# Mutating a minibinder against cytochrome b5 domain-containing protein 1

The target is cytochrome b5 domain-containing protein 1 from Xenopus laevis. Its site combines strands, loops and a helix, mixing hydrophobic side chains with many acidic ones.

Target sequence: MSPVRPRYFTPREVSRHCVLSDLWVSYLGRVYDLTPLLEQHKGDVLLKPIIAAGGRDISHWFNPKTGDVKTHIDPQTGCLKYYTPQGRFLHIAPCFPCSGWDNDFGRPWWKDTIYQVGILSSKTRFIRIINTLTSQEQMLEVCSEETIWEILQRYLAYNAHAASYTWKFCGVPLDMDKTLQENGVQDEDLEFEELKIDADLYTPSIHLYFNDDLTEL

Starting minibinder, 71 residues: RRERIRREARRYNRGDFRRHFRILERYLRGEDLSEEERRFLRLLSKIYNDLFFEAREAGFSDEEIERMFFP

This is the structural model for those sequences.
Amino acid sequence: MSPVRPRYFTPREVSRHCVLSDLWVSYLGRVYDLTPLLEQHKGDVLLKPIIAAGGRDISHWFNPKTGDVKTHIDPQTGCLKYYTPQGRFLHIAPCFPCSGWDNDFGRPWWKDTIYQVGILSSKTRFIRIINTLTSQEQMLEVCSEETIWEILQRYLAYNAHAASYTWKFCGVPLDMDKTLQENGVQDEDLEFEELKIDADLYTPSIHLYFNDDLTEL
Amino acid sequence: RRERIRREARRYNRGDFRRHFRILERYLRGEDLSEEERRFLRLLSKIYNDLFFEAREAGFSDEEIERMFFP
């Protein structure tokens, strides 16, 4: 059985999960659904910084080399302690363990992969999907890491029969198992920036052709 | 679809388009181009060709395309 490809998310998608009943965060390149954590610890005041960060990237909470919460020297005591300017949050040990402290929770939540739902896209792109049968156009934000098949899954909300169309770029059929870049749909953002050209001048257009098989005899 | 393509063509008729033509003419005369000029020519020609393809697919005639992009 082939490994399942990871699911990629845009920052905009993550940002929509920002309420108590549906709360995601991203950090260190990965996307986490913390809703089960909030439910398990309902009413705990140590959830406040996590709830406030809902839908956001919290990579700045962590040391990227270790994956653990940042530390600093406490100026009042001179001691090394966790750096939590957002407030002490769940599973951060107190400076002085109290009688109610429970250290039998296993791994802290930020090291527990059970909450991971996918990978944060390192670079998103806009494309335009054009239905040549109907002339419908749809702008779509996608992850650069996604295959055309995965992009098609995003597009199904606009046309449930999208898999029945032939997907082409500039007249050339796309390999549905490859990314935009691998198909030759180049991401020109860096060139636009370096040459000081307005990036809004160009959005790649993917054309969908119905019944294209009849023309390939 | 057609109105979007007209809007995009008008945006391209500004300074970057004129610079593209000047660089292209120099290239066709056999002049050496700087690395920046080669990158500019490559990028703008690619974008231009993609927009031409899209315009043809949207039903614009060759004459309409020429008028939109070379007024």

Binder helix 1 reaches target R128, E137, D200 and L201. Binder helix 2 runs from the target helix (E191, F192, L195), past loop residues I197, Y202 and C170, to strand residues S205, H207 and Y209. All structures and binding outcomes here are computed, not measured. Each step mutates the incumbent, the best design so far.

## 1. Y12M and E54P

Following Y12M and E54P, the binder is predicted to bind much more weakly. M12 loses the tyrosine's hydrogen bond to the target L201 backbone and hardly reaches that residue. P54 trades contact with target I130 and a hydrogen bond to S205 for contact with H207. Proline probably also disturbs helix 2, though the two mutations' effects cannot be separated. The starting design stays.

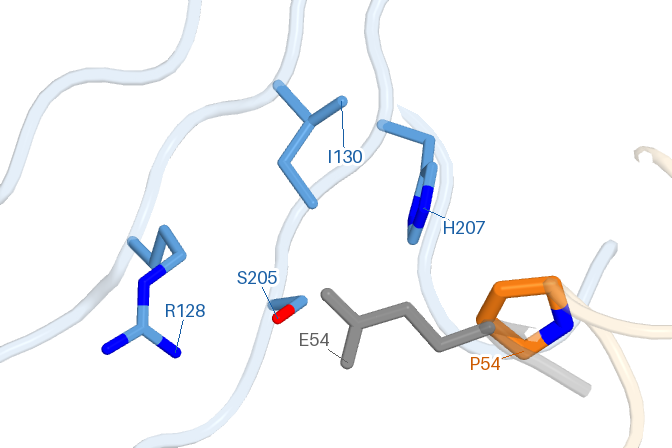
E54P near target R128, I130, S205 and H207, with the old side chain gray, the new one orange and target residues blue. The close-ups each come from a single predicted structure, whose polar contacts are dashed; some don't hold up in repeat predictions, and the text doesn't count them.

## 2. R4D and F40I

The R4D, F40I variant is modelled as less able to bind and is dropped. In helix 1, R4 forms a salt bridge with target E137, while D4 finds no lasting partner. In helix 2, I40 keeps the contact with target I197 and adds L195. Reversing the charge beside E137 is the likelier cost.

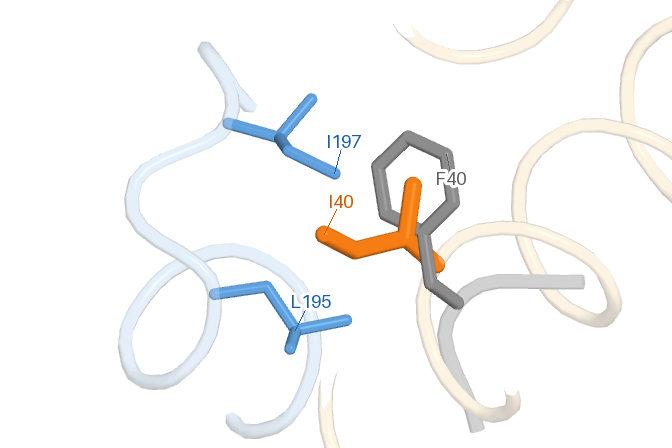
F40I beside target L195 and I197.

## 3. D16R and L43F

The D16R, L43F variant is expected to lose affinity. R16, in helix 1, gains hydrogen bonds to the backbone of target L195 and K196. F43, in helix 2, keeps leucine's contacts with target E188, E191 and F192 and extends to L195 and I197. However, binder I47 loses target F192 and binder F53 loses target H207, suggesting that the ring displaces helix 2. Neither mutation is kept.

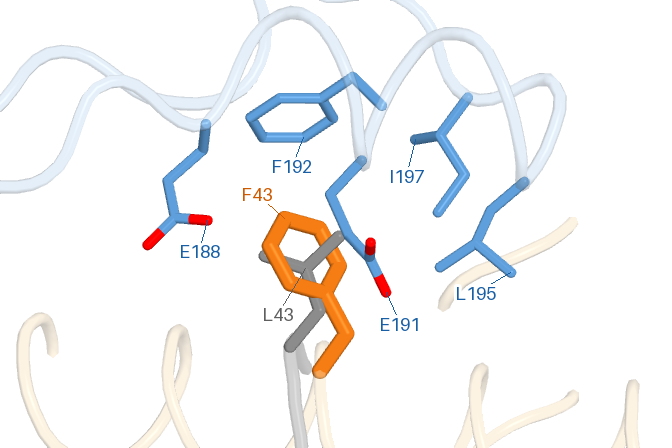
L43F among target E188, E191, F192, L195 and I197.

## 4. R1M and Y12L

With R1M and Y12L, the binder is predicted to grip the target better. M1, at the N-terminus, still touches target E137 but not I130. L12 rests against target L201 without the tyrosine's backbone hydrogen bond, so hydrophobic contact seems sufficient there. Neither mutation can be credited alone, and both enter the new incumbent.

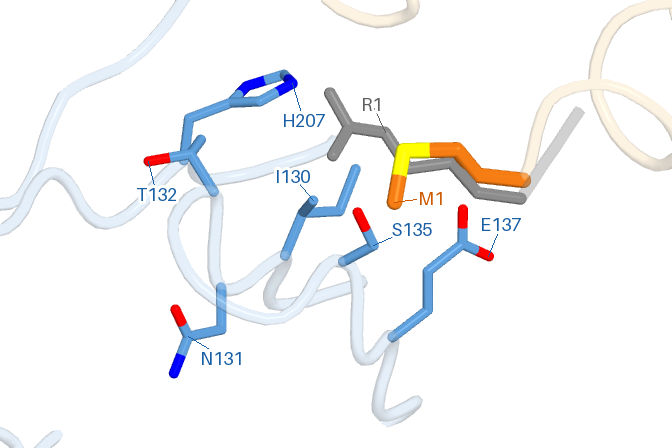
R1M near target I130, S135 and E137.

## 5. M1I and D50K

Following M1I and D50K, computed binding is about as strong as before. I1 adds contact with target I130. In helix 2, K50 still lies against target Y202 but loses aspartate's hydrogen bond to it and the contact with C170. Position 50 apparently does not need a negative charge. The incumbent stays.

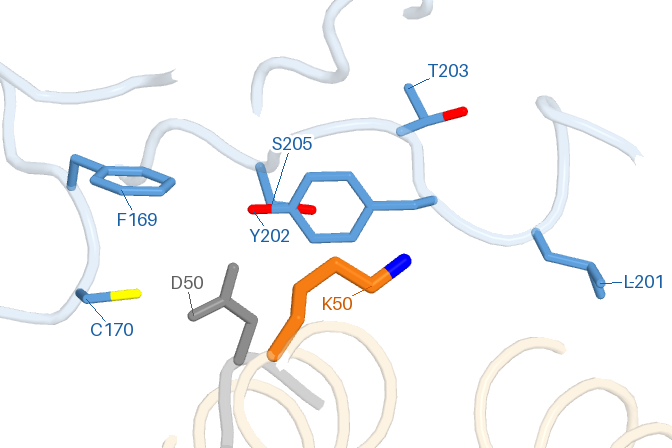
D50K near target F169, C170 and Y202.

## 6. R42N

R42N is predicted to leave the binder less able to bind and is discarded. R42, in helix 2, forms a salt bridge with target E188. N42 makes no stable contact, and binder K46 takes over the bridge. Since E188 remains paired, the cost may come from less positive charge near an acidic patch, or from asparagine's poor fit in helices.

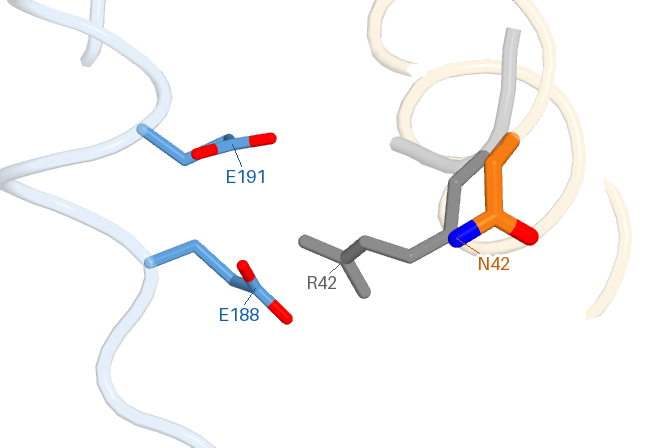
R42N opposite target E188 and E191.

## 7. D50Y

The D50Y variant is expected to keep roughly the incumbent's affinity. Y50 loses the hydrogen bond to target Y202, still touches Y202 and C170, and adds F169. Broader nonpolar contact may offset the lost bond, or the bond may matter little. The mutation is not carried forward.

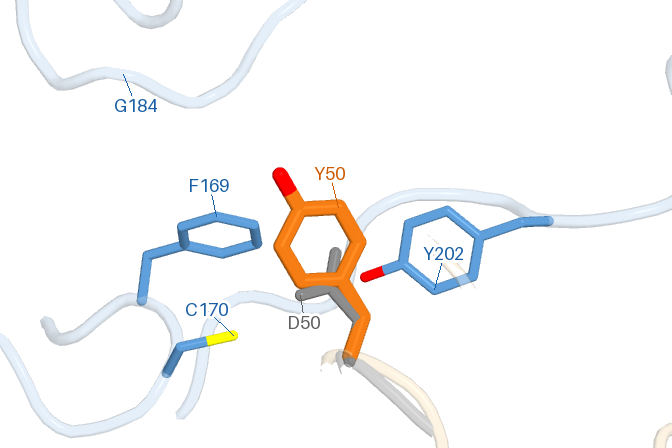
D50Y beside target F169, C170 and Y202.

## 8. L43Y

With L43Y, the modelled grip on the target is far worse. Like phenylalanine, tyrosine extends to target L195 and I197. Meanwhile binder R39 loses contact with target L195, and binder R11 with target L201. A bulky ring probably fits poorly against the target helix, even though it touches more residues. L43 stays.

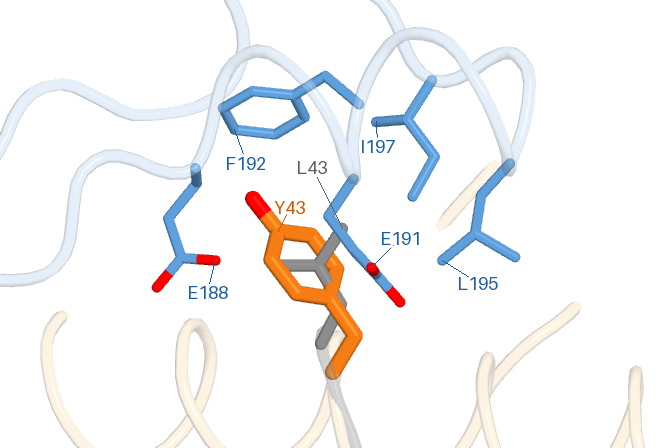
L43Y among target E188, E191, F192, L195 and I197.

## 9. E54H

Following E54H, the binder is predicted to bind more weakly. H54 lies against target S205 and H207 but lacks glutamate's hydrogen bond to S205. The rigid ring seems unable to place a polar atom where the serine hydroxyl can use it. E54 stays.

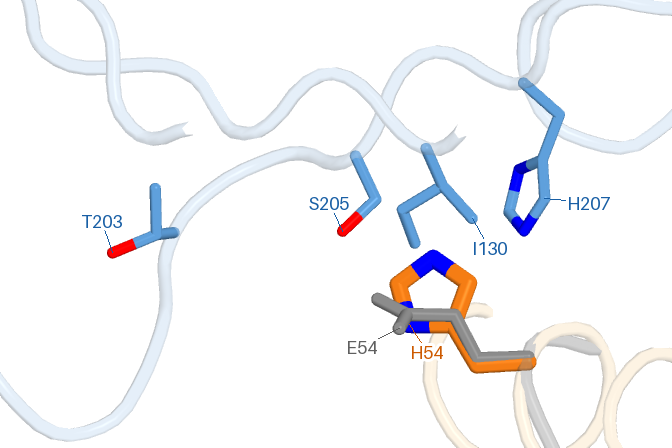
E54H near target I130, S205 and H207.

## 10. D16I and D50L

The D16I, D50L variant is modelled as slightly better able to bind. D16 only grazes target I197 and L201, whereas I16 settles against I197. L50 gives up the hydrogen bond to target Y202 and contacts F169, C170 and Y202, while binder L51 also reaches Y202. Replacing acids beside hydrophobic loop residues plausibly explains the small gain. The pair joins the incumbent.

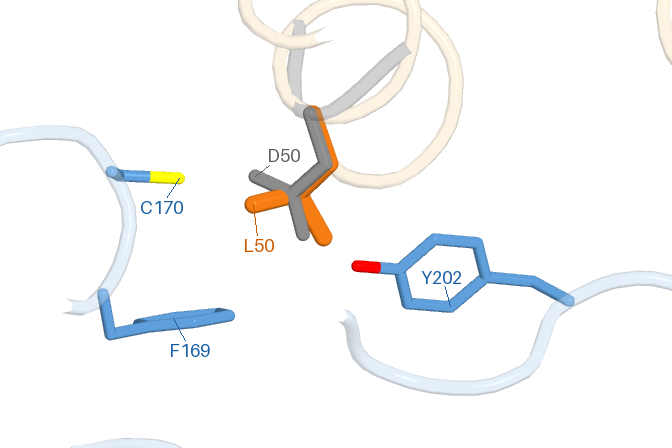
D50L beside target F169, C170 and Y202.

## 11. F53Y and E54D

The F53Y, E54D variant is expected to have about the incumbent's affinity. Y53, in helix 2, retains the ring's contacts with target C170, G171 and H207 and adds hydrogen bonds to Y209 and the G171 backbone. The shorter D54 loses contact with target H207 but preserves the S205 hydrogen bond. Gains and losses may cancel, and neither mutation is kept.

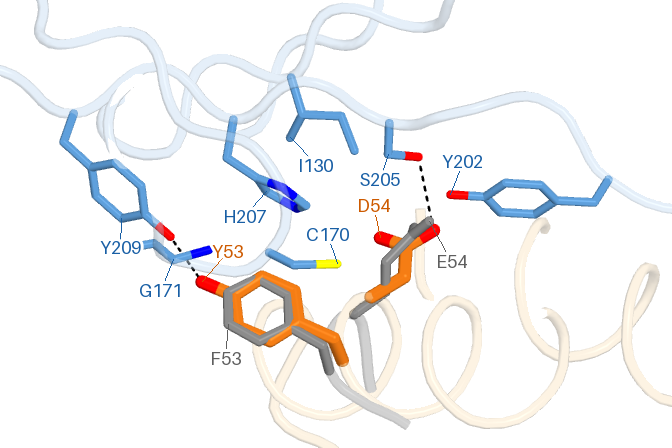
F53Y and E54D near target C170, G171, S205, H207 and Y209.

## 12. I47M and E54Q

With I47M and E54Q, the predicted grip is about the same. M47, in helix 2, keeps target F192 and Y202 and adds L201. Q54 exchanges target H207 for I130 and still hydrogen-bonds to S205, suggesting that this bond matters more than the charge. The incumbent is unchanged.

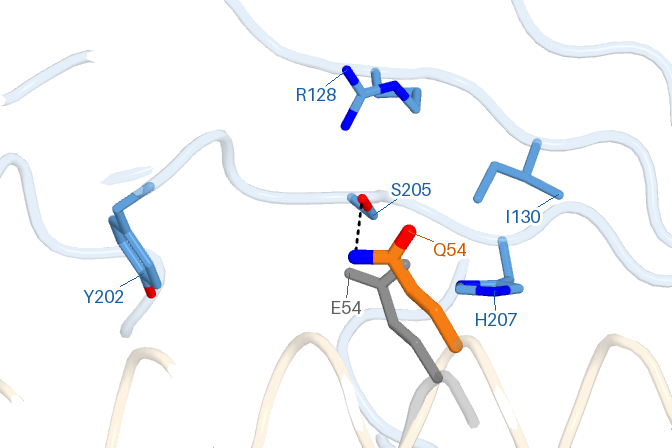
E54Q near target I130, S205 and H207.

## 13. L43Y and L50D

Following L43Y and L50D, computed binding is much weaker. Y43 again spreads to target L195 and I197, now with a hydrogen bond to E188. D50 recovers its bond to target Y202 and loses F169. Earlier incumbents carry D50, and L43Y alone is very costly in step 8, so the tyrosine is the probable cause. Both are dropped.

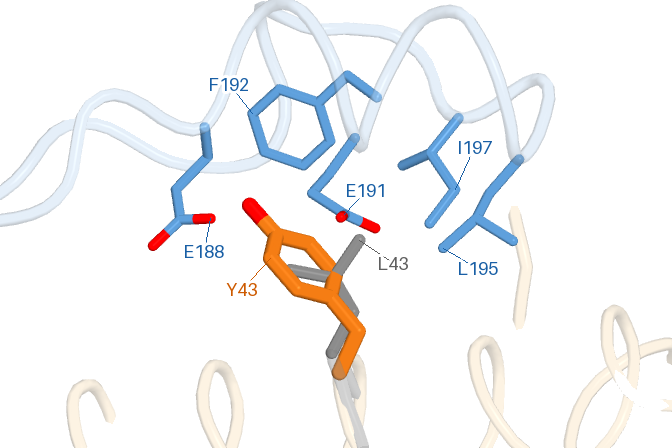
L43Y with target E188, E191, F192, L195 and I197.

## 14. I16Y

I16Y is predicted to leave the binder better able to bind. Y16 keeps the contact with target I197, adds L201, and hydrogen-bonds to both the side chain and backbone of D198. Tyrosine appears to suit this mixed loop, with its ring covering the hydrophobic residues and its hydroxyl meeting the aspartate. This variant becomes the incumbent.

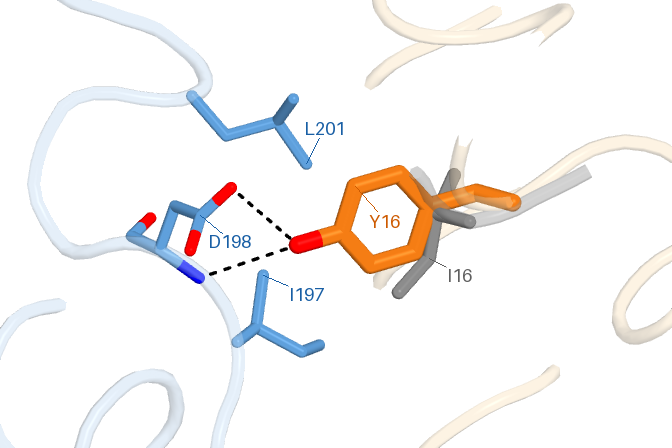
I16Y beside target I197, D198 and L201.

## 15. L50N and F53W

The L50N, F53W variant is expected to roughly match the incumbent's affinity. N50 stays against target Y202 but trades F169 and C170 for P204 and hydrogen bonds to the T203 and S205 backbone. W53 keeps target C170 and G171 and loses H207. New polar contacts may compensate for lost nonpolar ones. Neither mutation is adopted.

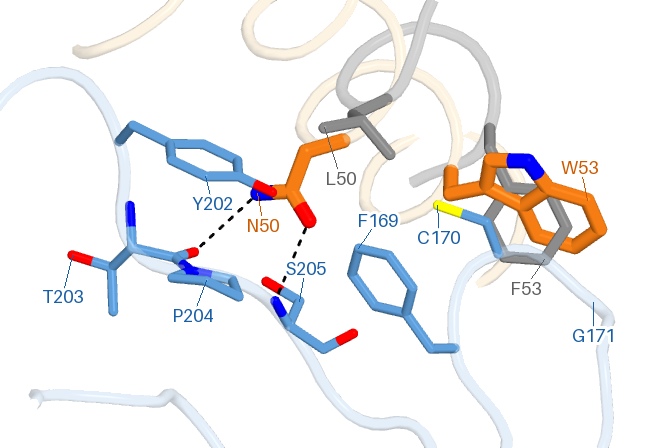
L50N and F53W near target C170, G171, Y202, T203, P204 and S205.

## 16. L12V and L51E

With L12V and L51E, the modelled grip is worse. The shorter V12 scarcely reaches target L201. In helix 2, E51 loses leucine's contact with target Y202 and brings a charge near an already acidic loop. Either change could account for the decline, and the incumbent stands.

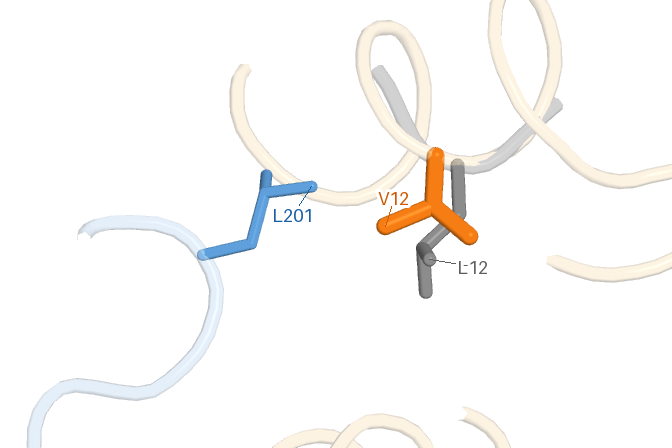
L12V beside target L201.

## The final design and what the target wants

The best design comes from step 14 and carries R1M, Y12L, D16Y and D50L relative to the start. It is predicted to bind far better than the starting design, and its modelled interface is confident.

Final sequence: MRERIRREARRLNRGYFRRHFRILERYLRGEDLSEEERRFLRLLSKIYNLLFFEAREAGFSDEEIERMFFP

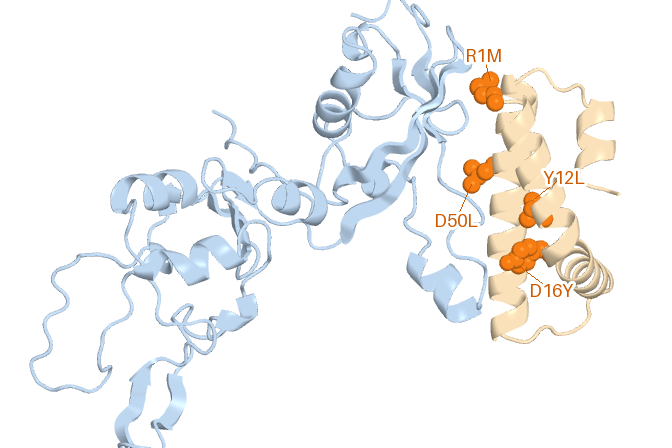
The final complex, with the target pale blue, the binder pale orange and the side chains that differ from the start as orange spheres.

The predictions favor covering the target loop from I197 to Y202. On binder helix 1, that means tyrosine at position 16, the only gain isolated by a single mutation, and a side chain at 12 that reaches target L201, as leucine does. On helix 2, binder F40, I47 and L51 supply further hydrophobic contact with that loop.

They also favor leucine at binder position 43 and a side chain at 54 that hydrogen-bonds to target S205: glutamate, or aspartate or glutamine in the pairs tested. Arginines at binder positions 4, 11, 39 and 42 and lysine at 46 complement the target's acids, though only R42 is tested alone, and its salt bridge is absent from the final model. Position 50 tolerates varied chemistry, and 53 accepts the other aromatics tried in pairs.

The predictions disfavor aromatic rings at 43, especially tyrosine, along with histidine at 54 and asparagine at 42. Less certainly, because each comes with a second mutation, they disfavor proline at 54, acids at 4 and 51, and methionine or valine at 12.